Student: The target is an AB hydrolase-1 domain-containing protein from Penicillium: MTQPPSLYPNEVLTTIAEYPTLYNFQPSTTNSTKPLIICIPGSIHLARIFYGHTPQNFLTHHLNGRGFNVLSISYPIESTPPTMPPTAPHFRIKDWGLQAATTAKMVIEQHALPASVILVGWSMGGRVLVPFTTSARDLGLHVELFISFAGTPGISGIRPNRYTGKGGGDGTFE

The starting binder is a nanobody, numbered sequentially rather than by an antibody scheme: QVQLVESGGGLVQAEGSLRLSCLVSGDYSKAVMLGWYRQAPGKQREFVARIYVGDIIDYADSVRGRFTISKDNSKKTLYLQMGSLQPEDTAVYYCRLLTRDDYWGQGTQVTVSS

Predicted starting complex, target first:
């Protein structure tokens, strides 16, 4: 017996750039001309680490309070409990960049947002910067700033984490 | 190098149906959104229906429940099935493709007689 995945508030599970995509868009409570903040998780987590199930303890809540719209984008990763299908064996960092930039373009058009973005990368998620920026430029988006969490200089040069196929699911670690 | 050609417009009686088609020639692979818009005489062009990447569909309130947007990627064709047509639906209907660039067709006339 297969049950549909249990989604958090404001999550959408779909297929973008030929890969399963789970995203969460949290609008600011004020009208804002600020850039869209795009949050990308590390290699073993869904983007739920940014918004959680109950959001007041998560980055997205605080950014919303400062007037930013926030889009958090997961790539295909096996999680417990299962939410997304397993990562396809040929999924690459460039595919992640394209998926994320395409999702951002769609959300910007859907919500009539400025075509300006700030990319936020958690840990190994910062490796998406170059392919995201390349794809974003091809889609007419301007990346104004990149912010790396995890304190590691040159995050794009960090060796790949060994992928185990399991994620935390709800993003409760700190 | 992308061209959009609408077809299927015409004259129809109120409560009738029409199906519009939009053939896309050129690169279709980077489409973010495909949509239908319309412009009645003396009015501004208005949104009718659109499909975003990921098959997320949106309709104008005035057509929700009466119109159905769909696409066939193998034929590079966008469709608009229009039912329960009313004289207020009379307009030139335009196909739109959004990639990096914004492409528009030349339009097809729909006329709904009472």
């Amino acid at each position: 017996m297969t049950q549909p995945p249990s989604l958090y508030p404001n999550e959408v599970l779909t297929t973008i750039a030929e890969y399963p995509t789970l995203y969460n868009f949290q609008p600011s409570t004020t009208n804002s001309t600020k850039p869209l903040i795009i949050c990308i998780p590390g290699s073993i987590h869904l983007a739920r680490i940014f918004y959680g199930h109950t959001p007041q303890n998560f980055l997205t809540h605080h950014l919303n309070g400062r007037g930013f719209n926030v889009l958090s984008i997961s790539y295909p990763i096996e999680s417990t409990p299962p939410t997304m299908p397993p990562t396809a064996p040929h999924f690459r960092i460039k595919d992640w960049g394209l998926q994320a930039a395409t999702t951002a373009k769609m959300v910007i058009e859907q919500h009539a947002l400025p075509a300006s973005v700030i990319l936020v990368g958690w840990s190994m998620g910062g490796r998406v910067l170059v392919p995201f920026t390349t794809s974003a430029r091809d889609l007419g988006l301007h990346v104004e700033l990149f912010i790396s969490f995890a304190g590691t200089p040159g995050i794009s040069g960090i060796r790949p984490n060994r992928y185990t196929g399991k994620g935390g699911g709800d993003g409760t670690f700190e | 190098q992308v061209q959009l050609v609408e077809s299927g417009g015409g004259l129809v009686q109120a409560e009738g149906s029409l199906r519009l088609s939009c053939l896309v020639s050129g690169d279709y692979s980077k489409a973010v959104m495909l949509g239908w818009y319309r412009q009645a005489p003396g009015k501004q062009r208005e949104f009718v229906a659109r499909i975003y990447v990921g098959d997320i569909i949106d309709y104008a309130d005035s057509v929700r429940g009466r119109f159905t947007i769909s696409k066939d990627n193998s034929k590079k064709t966008l469709y608009l099935q229009m039912g329960s047509l009313q004289p207020e639906d009379t307009a030139v209907y335009y196909c739109r493709l959004l990639t990096r660039d914004d492409y528009w067709g030349q339009g097809t006339q729909v006329t709904v007689s009472s």

Where do they meet?

Tutor: Mainly at the target's helical residues Thr102, Lys105, Met106, Glu109 and Gln110, with its strand residue Thr14 and its Asp138 and Leu139 also involved. Every structure and binding outcome here is computed, and none is measured.

Student: Binder Asp58, in CDR2, has no steady contact. Does the replacement D58E enhance binding?

Tutor: Yes, predicted binding is enhanced. Glu58 hydrogen-bonds to target Gln110, probably thanks to its longer reach. This mutant becomes the running best.

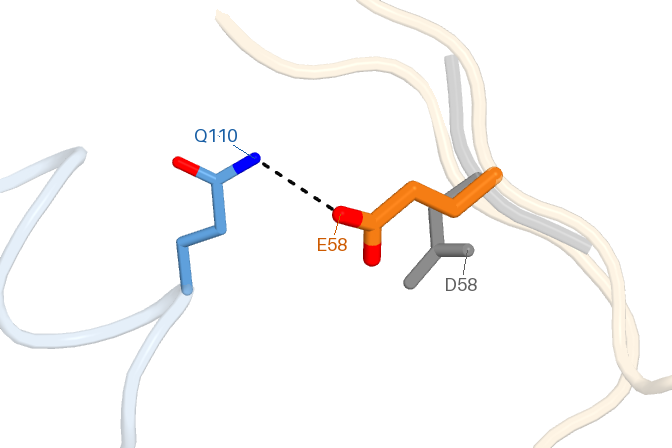
D58E beside target Gln110, with the old side chain gray, the new one orange and the target blue. Each close-up shows one of several predicted models, with close polar atoms joined by dashes; the text follows the consensus of the predictions, so the two can differ.

Student: V32I, E58P and L98V: keep or toss? Binder Val32 touches target Lys105 and Met106, Glu58 bonds to Gln110, and binder Leu98 touches Lys105 and Glu109.

Tutor: Toss; predicted binding worsens sharply. No reliable pose emerges. Proline cannot make Glu58's hydrogen bond, but any of the three could be responsible.

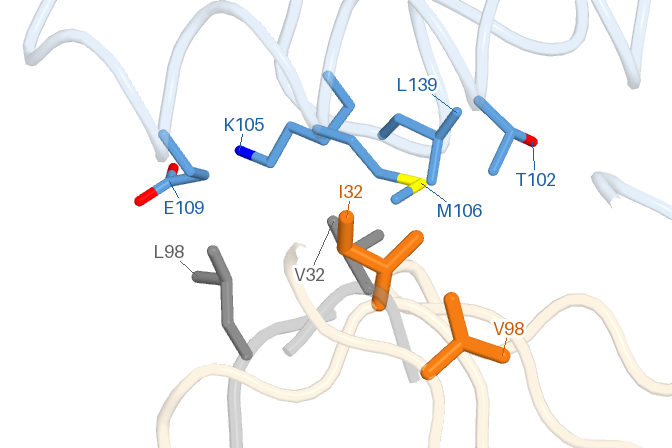
V32I and L98V near target Lys105, Met106 and Glu109.

Student: Does S29Y with Y52F retain, exceed or fall short of the running best's binding? Binder Ser29 has no steady partner, while Tyr52 lies against target Met106, Glu109 and Gln110.

Tutor: It is predicted to exceed it, so both carry forward. Phe52 keeps those neighbors and Tyr29 finds no steady one. Binder Arg50 now bonds to target Gln110's backbone, and Glu58 packs against that residue. Losing the hydroxyl may let CDR2 settle, though neither replacement is tested alone.

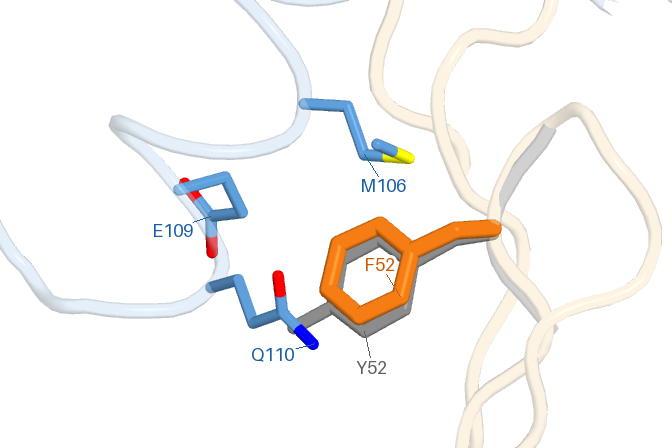
Y52F with target Met106, Glu109 and Gln110.

Student: How do R50Y, I56P and L98V change affinity? Binder Arg50 has that backbone bond, Ile56 touches target Val12, Tyr23 and Met106, and binder Leu98 meets Lys105 and Glu109.

Tutor: They are predicted to lower it greatly, leaving no dependable pose. Proline might distort CDR2, but the effects cannot be separated.

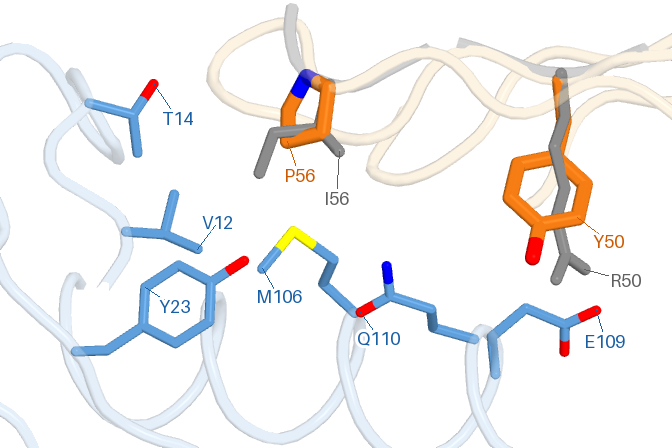
I56P and R50Y laid onto the earlier pose, near target Tyr23, Met106 and Gln110.

Student: Do V32A, V53P and R100Q enhance binding? Binder Val32 touches target Lys105 and Met106, and Val53 touches target Thr102 and Met106. Binder Arg100 hydrogen-bonds to Lys105 and Arg137 and lies along Asp138, Leu139 and Gly140.

Tutor: No, modelled binding is much diminished, with no trustworthy placement. Disturbing all three CDRs together may remove too much packing.

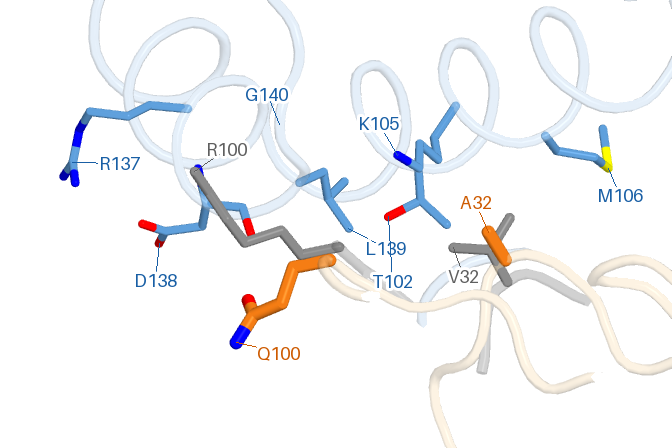
R100Q and V32A laid onto the earlier pose, near target Lys105, Met106 and Leu139.

Student: Keep or toss F52L, G54A and L98M? Binder Phe52 covers target Met106, Glu109 and Gln110, Gly54's backbone bonds to target Thr14, and binder Leu98 meets Lys105 and Glu109.

Tutor: Toss; computed binding is far worse. The pose shifts: Leu52 touches target Lys105, Met98 touches Asp138 and Leu139, and Ala54 has no steady partner. The original fit may depend on the shapes replaced.

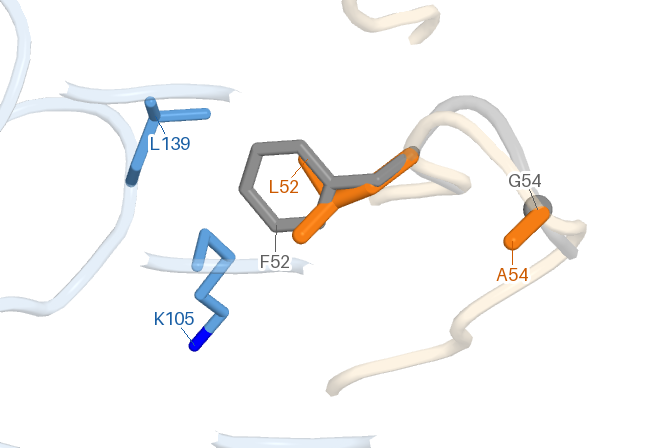
F52L and G54A near target Lys105 and Leu139, with the old binder laid onto the new pose.

Student: How does R100S alone compare with the running best? Binder Arg100 engages target Lys105 and Arg137 through Gly140.

Tutor: Its predicted binding falls short. Ser100 touches only target Leu139, suggesting that this stretch needs a long side chain.

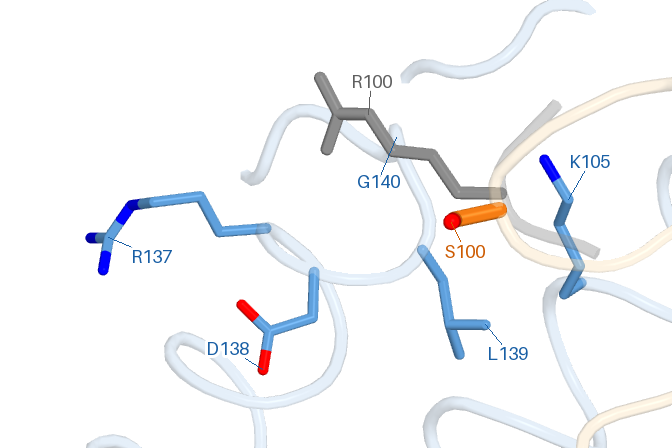
R100S with target Lys105 and Arg137 through Gly140.

Student: What do R50Q, V53W and R100V do to affinity? Binder Arg50 bonds to target Gln110, Val53 touches target Thr102 and Met106, and Arg100 spans that same stretch.

Tutor: Expected affinity drops steeply, and no convincing pose remains. Tryptophan may crowd the helix, and valine may lack reach.

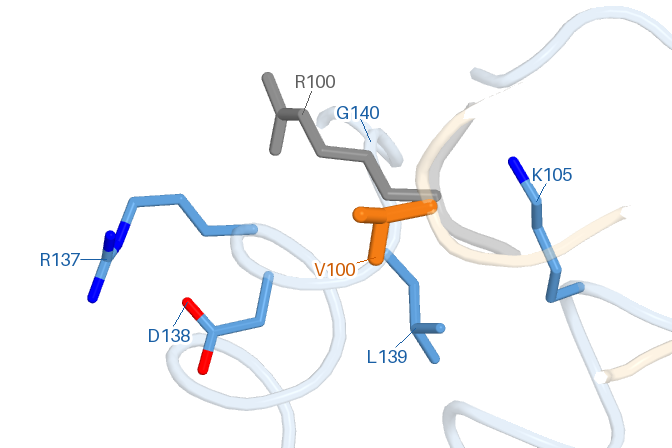
R100V laid onto the earlier pose, near target Lys105, Asp138 and Leu139.

Student: Is binding enhanced by K30I, R100K and D102T? Binder Lys30 and Asp102 lack steady contacts, while Arg100 holds target Lys105 and Arg137 through Gly140.

Tutor: Yes, the prediction improves, and all three join the running best. Lys100 loses the Arg137 bond but keeps the rest, plausibly because it is also long and positive. Ile30 grazes target Thr102, while the binder's own Thr102 has no steady contact. Binder Tyr29 now rests against target Leu98, Asp138 and Leu139. No single replacement can take the credit.

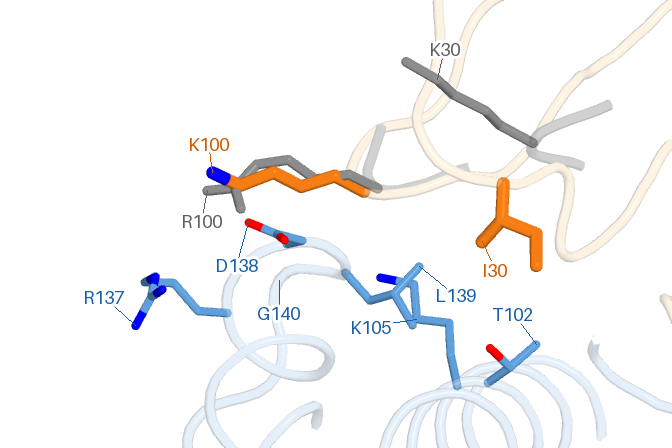
R100K and K30I near target Thr102, Lys105 and Asp138.

Student: V53Q with L98H: keep or toss? Binder Val53 touches target Ile16, Thr102 and Met106, and binder Leu98 meets Lys105 and Glu109.

Tutor: Toss; predicted binding worsens greatly, without a reliable pose. Polar groups probably suit these positions poorly, since even lysine and glutamate offer hydrocarbon stems for packing.

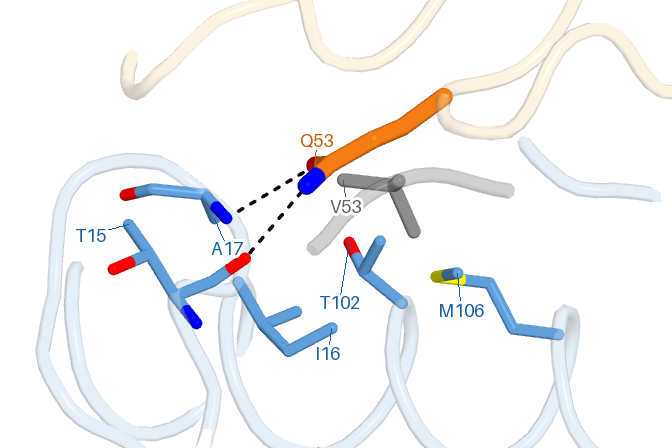
V53Q near target Ile16, Thr102 and Met106.

Student: Do R50K, G54N and I56T match the running best? Binder Arg50 now forms a salt bridge with target Glu109 besides its Gln110 bond. Gly54 bonds to target Thr14, and Ile56 touches target Tyr23 and Met106.

Tutor: The mutant falls short in modelled binding. Lys50 keeps only the bridge, and Asn54 bonds to Thr14 and touches target Ile16 and Met106. Thr56 disengages, while binder Val53, Glu58 and Lys100 lose their Met106 packing, Gln110 bond and Gly140 packing respectively. Those losses seem to outweigh the gains.

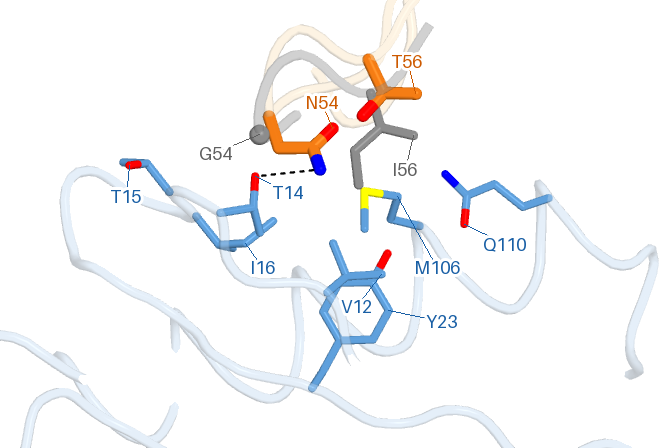
G54N and I56T near target Thr14, Ile16, Tyr23 and Met106.

Student: How does Y29P change affinity? Binder Tyr29 touches target Leu98, Asp138 and Leu139 and hydrogen-bonds to Ser135.

Tutor: Predicted affinity is about unchanged, so the running best stays. Pro29 touches only Leu139, but binder Ile30 settles against target Ala17 and Thr102, perhaps compensating.

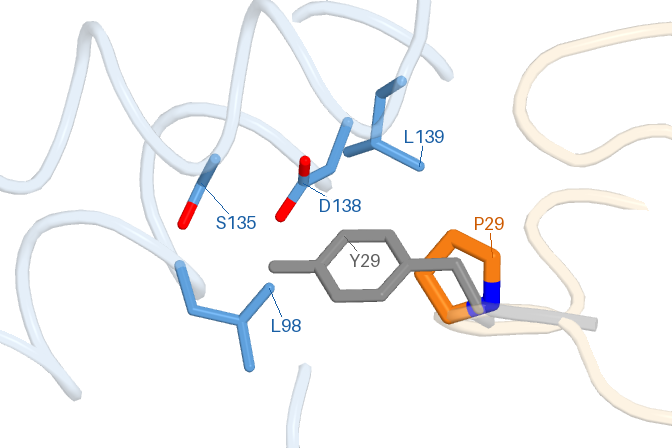
Y29P with target Leu98, Ser135, Asp138 and Leu139.

Student: Do Y29F, I30F and G54N enhance binding? Binder Tyr29 has those same partners, Ile30 grazes target Thr102, and Gly54 bonds to target Thr14.

Tutor: No, computed binding is greatly diminished. Phe29 keeps the packing without the Ser135 bond, Phe30 meets Thr102, and Asn54 again engages Thr14, Ile16 and Met106. Binder Val53 loses target Thr102 and Met106, and Ile56 loses Tyr23. Both Asn54 mutants shed neighboring contacts, so asparagine may displace CDR2.

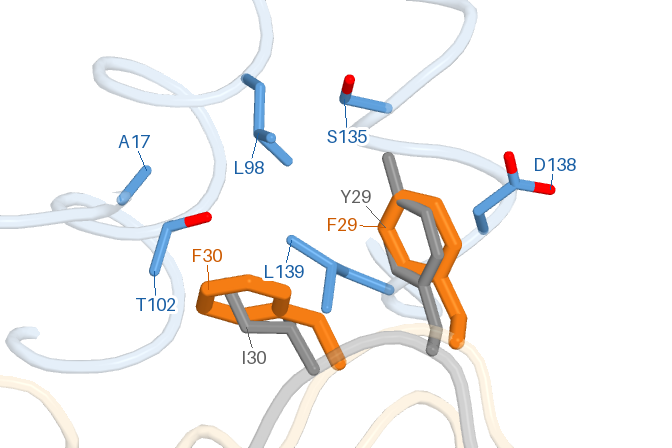
Y29F and I30F near target Leu98, Thr102 and Ser135.

Student: Keep or toss Y29I with F52Y? Binder Tyr29 contacts target Leu98, Ser135, Asp138 and Leu139, and Phe52 covers Met106, Glu109 and Gln110.

Tutor: Either; predicted binding is essentially unaffected, and the running best stands. Tyr52 keeps its neighbors, while Ile29 only brushes target Leu98 and Asp138. Binder Arg50's salt bridge and Glu58's hydrogen bond go, perhaps offset by Ile30 packing against target Ala17 and Thr102.

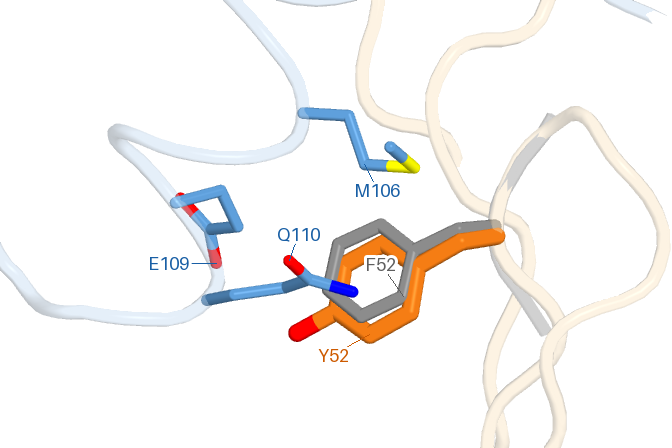
F52Y with target Met106, Glu109 and Gln110.

Student: Where does V32A with I56V stand against the running best? Binder Val32 touches target Lys105 and Met106, and Ile56 touches Tyr23 and Met106.

Tutor: Its expected binding falls far short. Ala32 keeps only Lys105, Val56 merely skims target Tyr23, Met106 and Gln110, and binder Lys100 loses Gly140. The smaller side chains likely leave Met106 poorly enclosed.

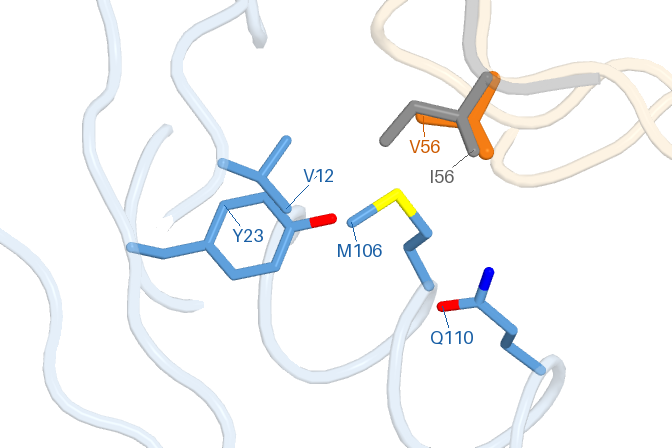
I56V near target Val12, Tyr23, Met106 and Gln110.

Student: How do R50E and I56V change affinity? Binder Arg50 holds target Glu109 and Gln110, and Ile56 touches Tyr23 and Met106.

Tutor: They are predicted to lower it sharply. Glu50 has no steady contact, Val56 just brushes Gln110, and binder Glu58 loses its hydrogen bond. Repulsion from target Glu109 may compound the poorer packing.

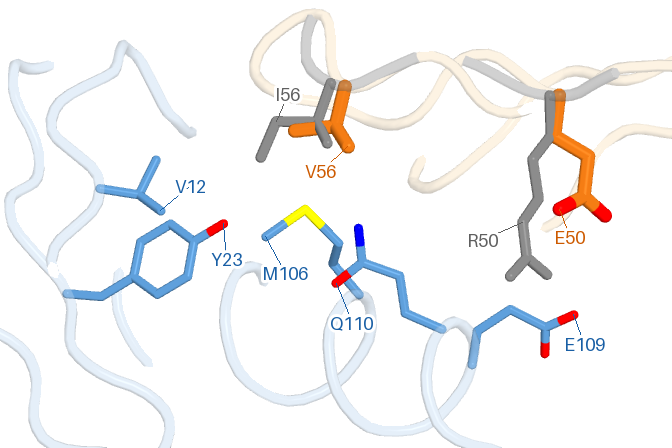
I56V and R50E near target Tyr23, Met106, Glu109 and Gln110.

Student: Which design is best overall?

Tutor: The one carrying S29Y, K30I, Y52F, D58E, R100K and D102T, with a confidently modelled interface and far better predicted binding than the start: QVQLVESGGGLVQAEGSLRLSCLVSGDYYIAVMLGWYRQAPGKQREFVARIFVGDIIEYADSVRGRFTISKDNSKKTLYLQMGSLQPEDTAVYYCRLLTKDTYWGQGTQVTVSS

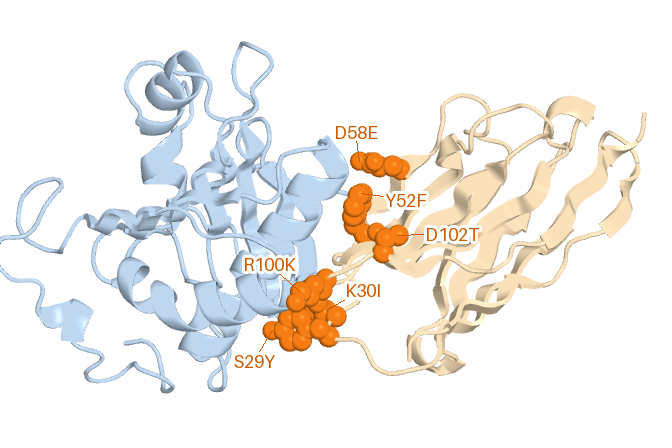
The final complex, with the target pale blue, the binder pale orange and side chains that differ from the start as orange spheres.

Student: What does this target want from a binder?

Tutor: The predictions favor snug nonpolar packing around target Met106 from binder Val32, Val53, Ile56 and an aromatic ring at 52, with binder Leu98 against target Lys105 and Glu109. They favor glycine at binder 54 beside target Thr14, binder Arg50 and Arg96 pairing with Glu109, and binder Glu58 reaching Gln110. Binder 100 does best long and positive, lying along target Asp138 through Gly140, while its backbone and Thr99's bond to Lys105. Binder 29 is tolerant.

They disfavor serine at 100. On the less certain evidence of combined replacements, they also disfavor CDR2 prolines, an acid at 50, a larger residue at 54, and smaller or polar side chains in the cluster around target Met106.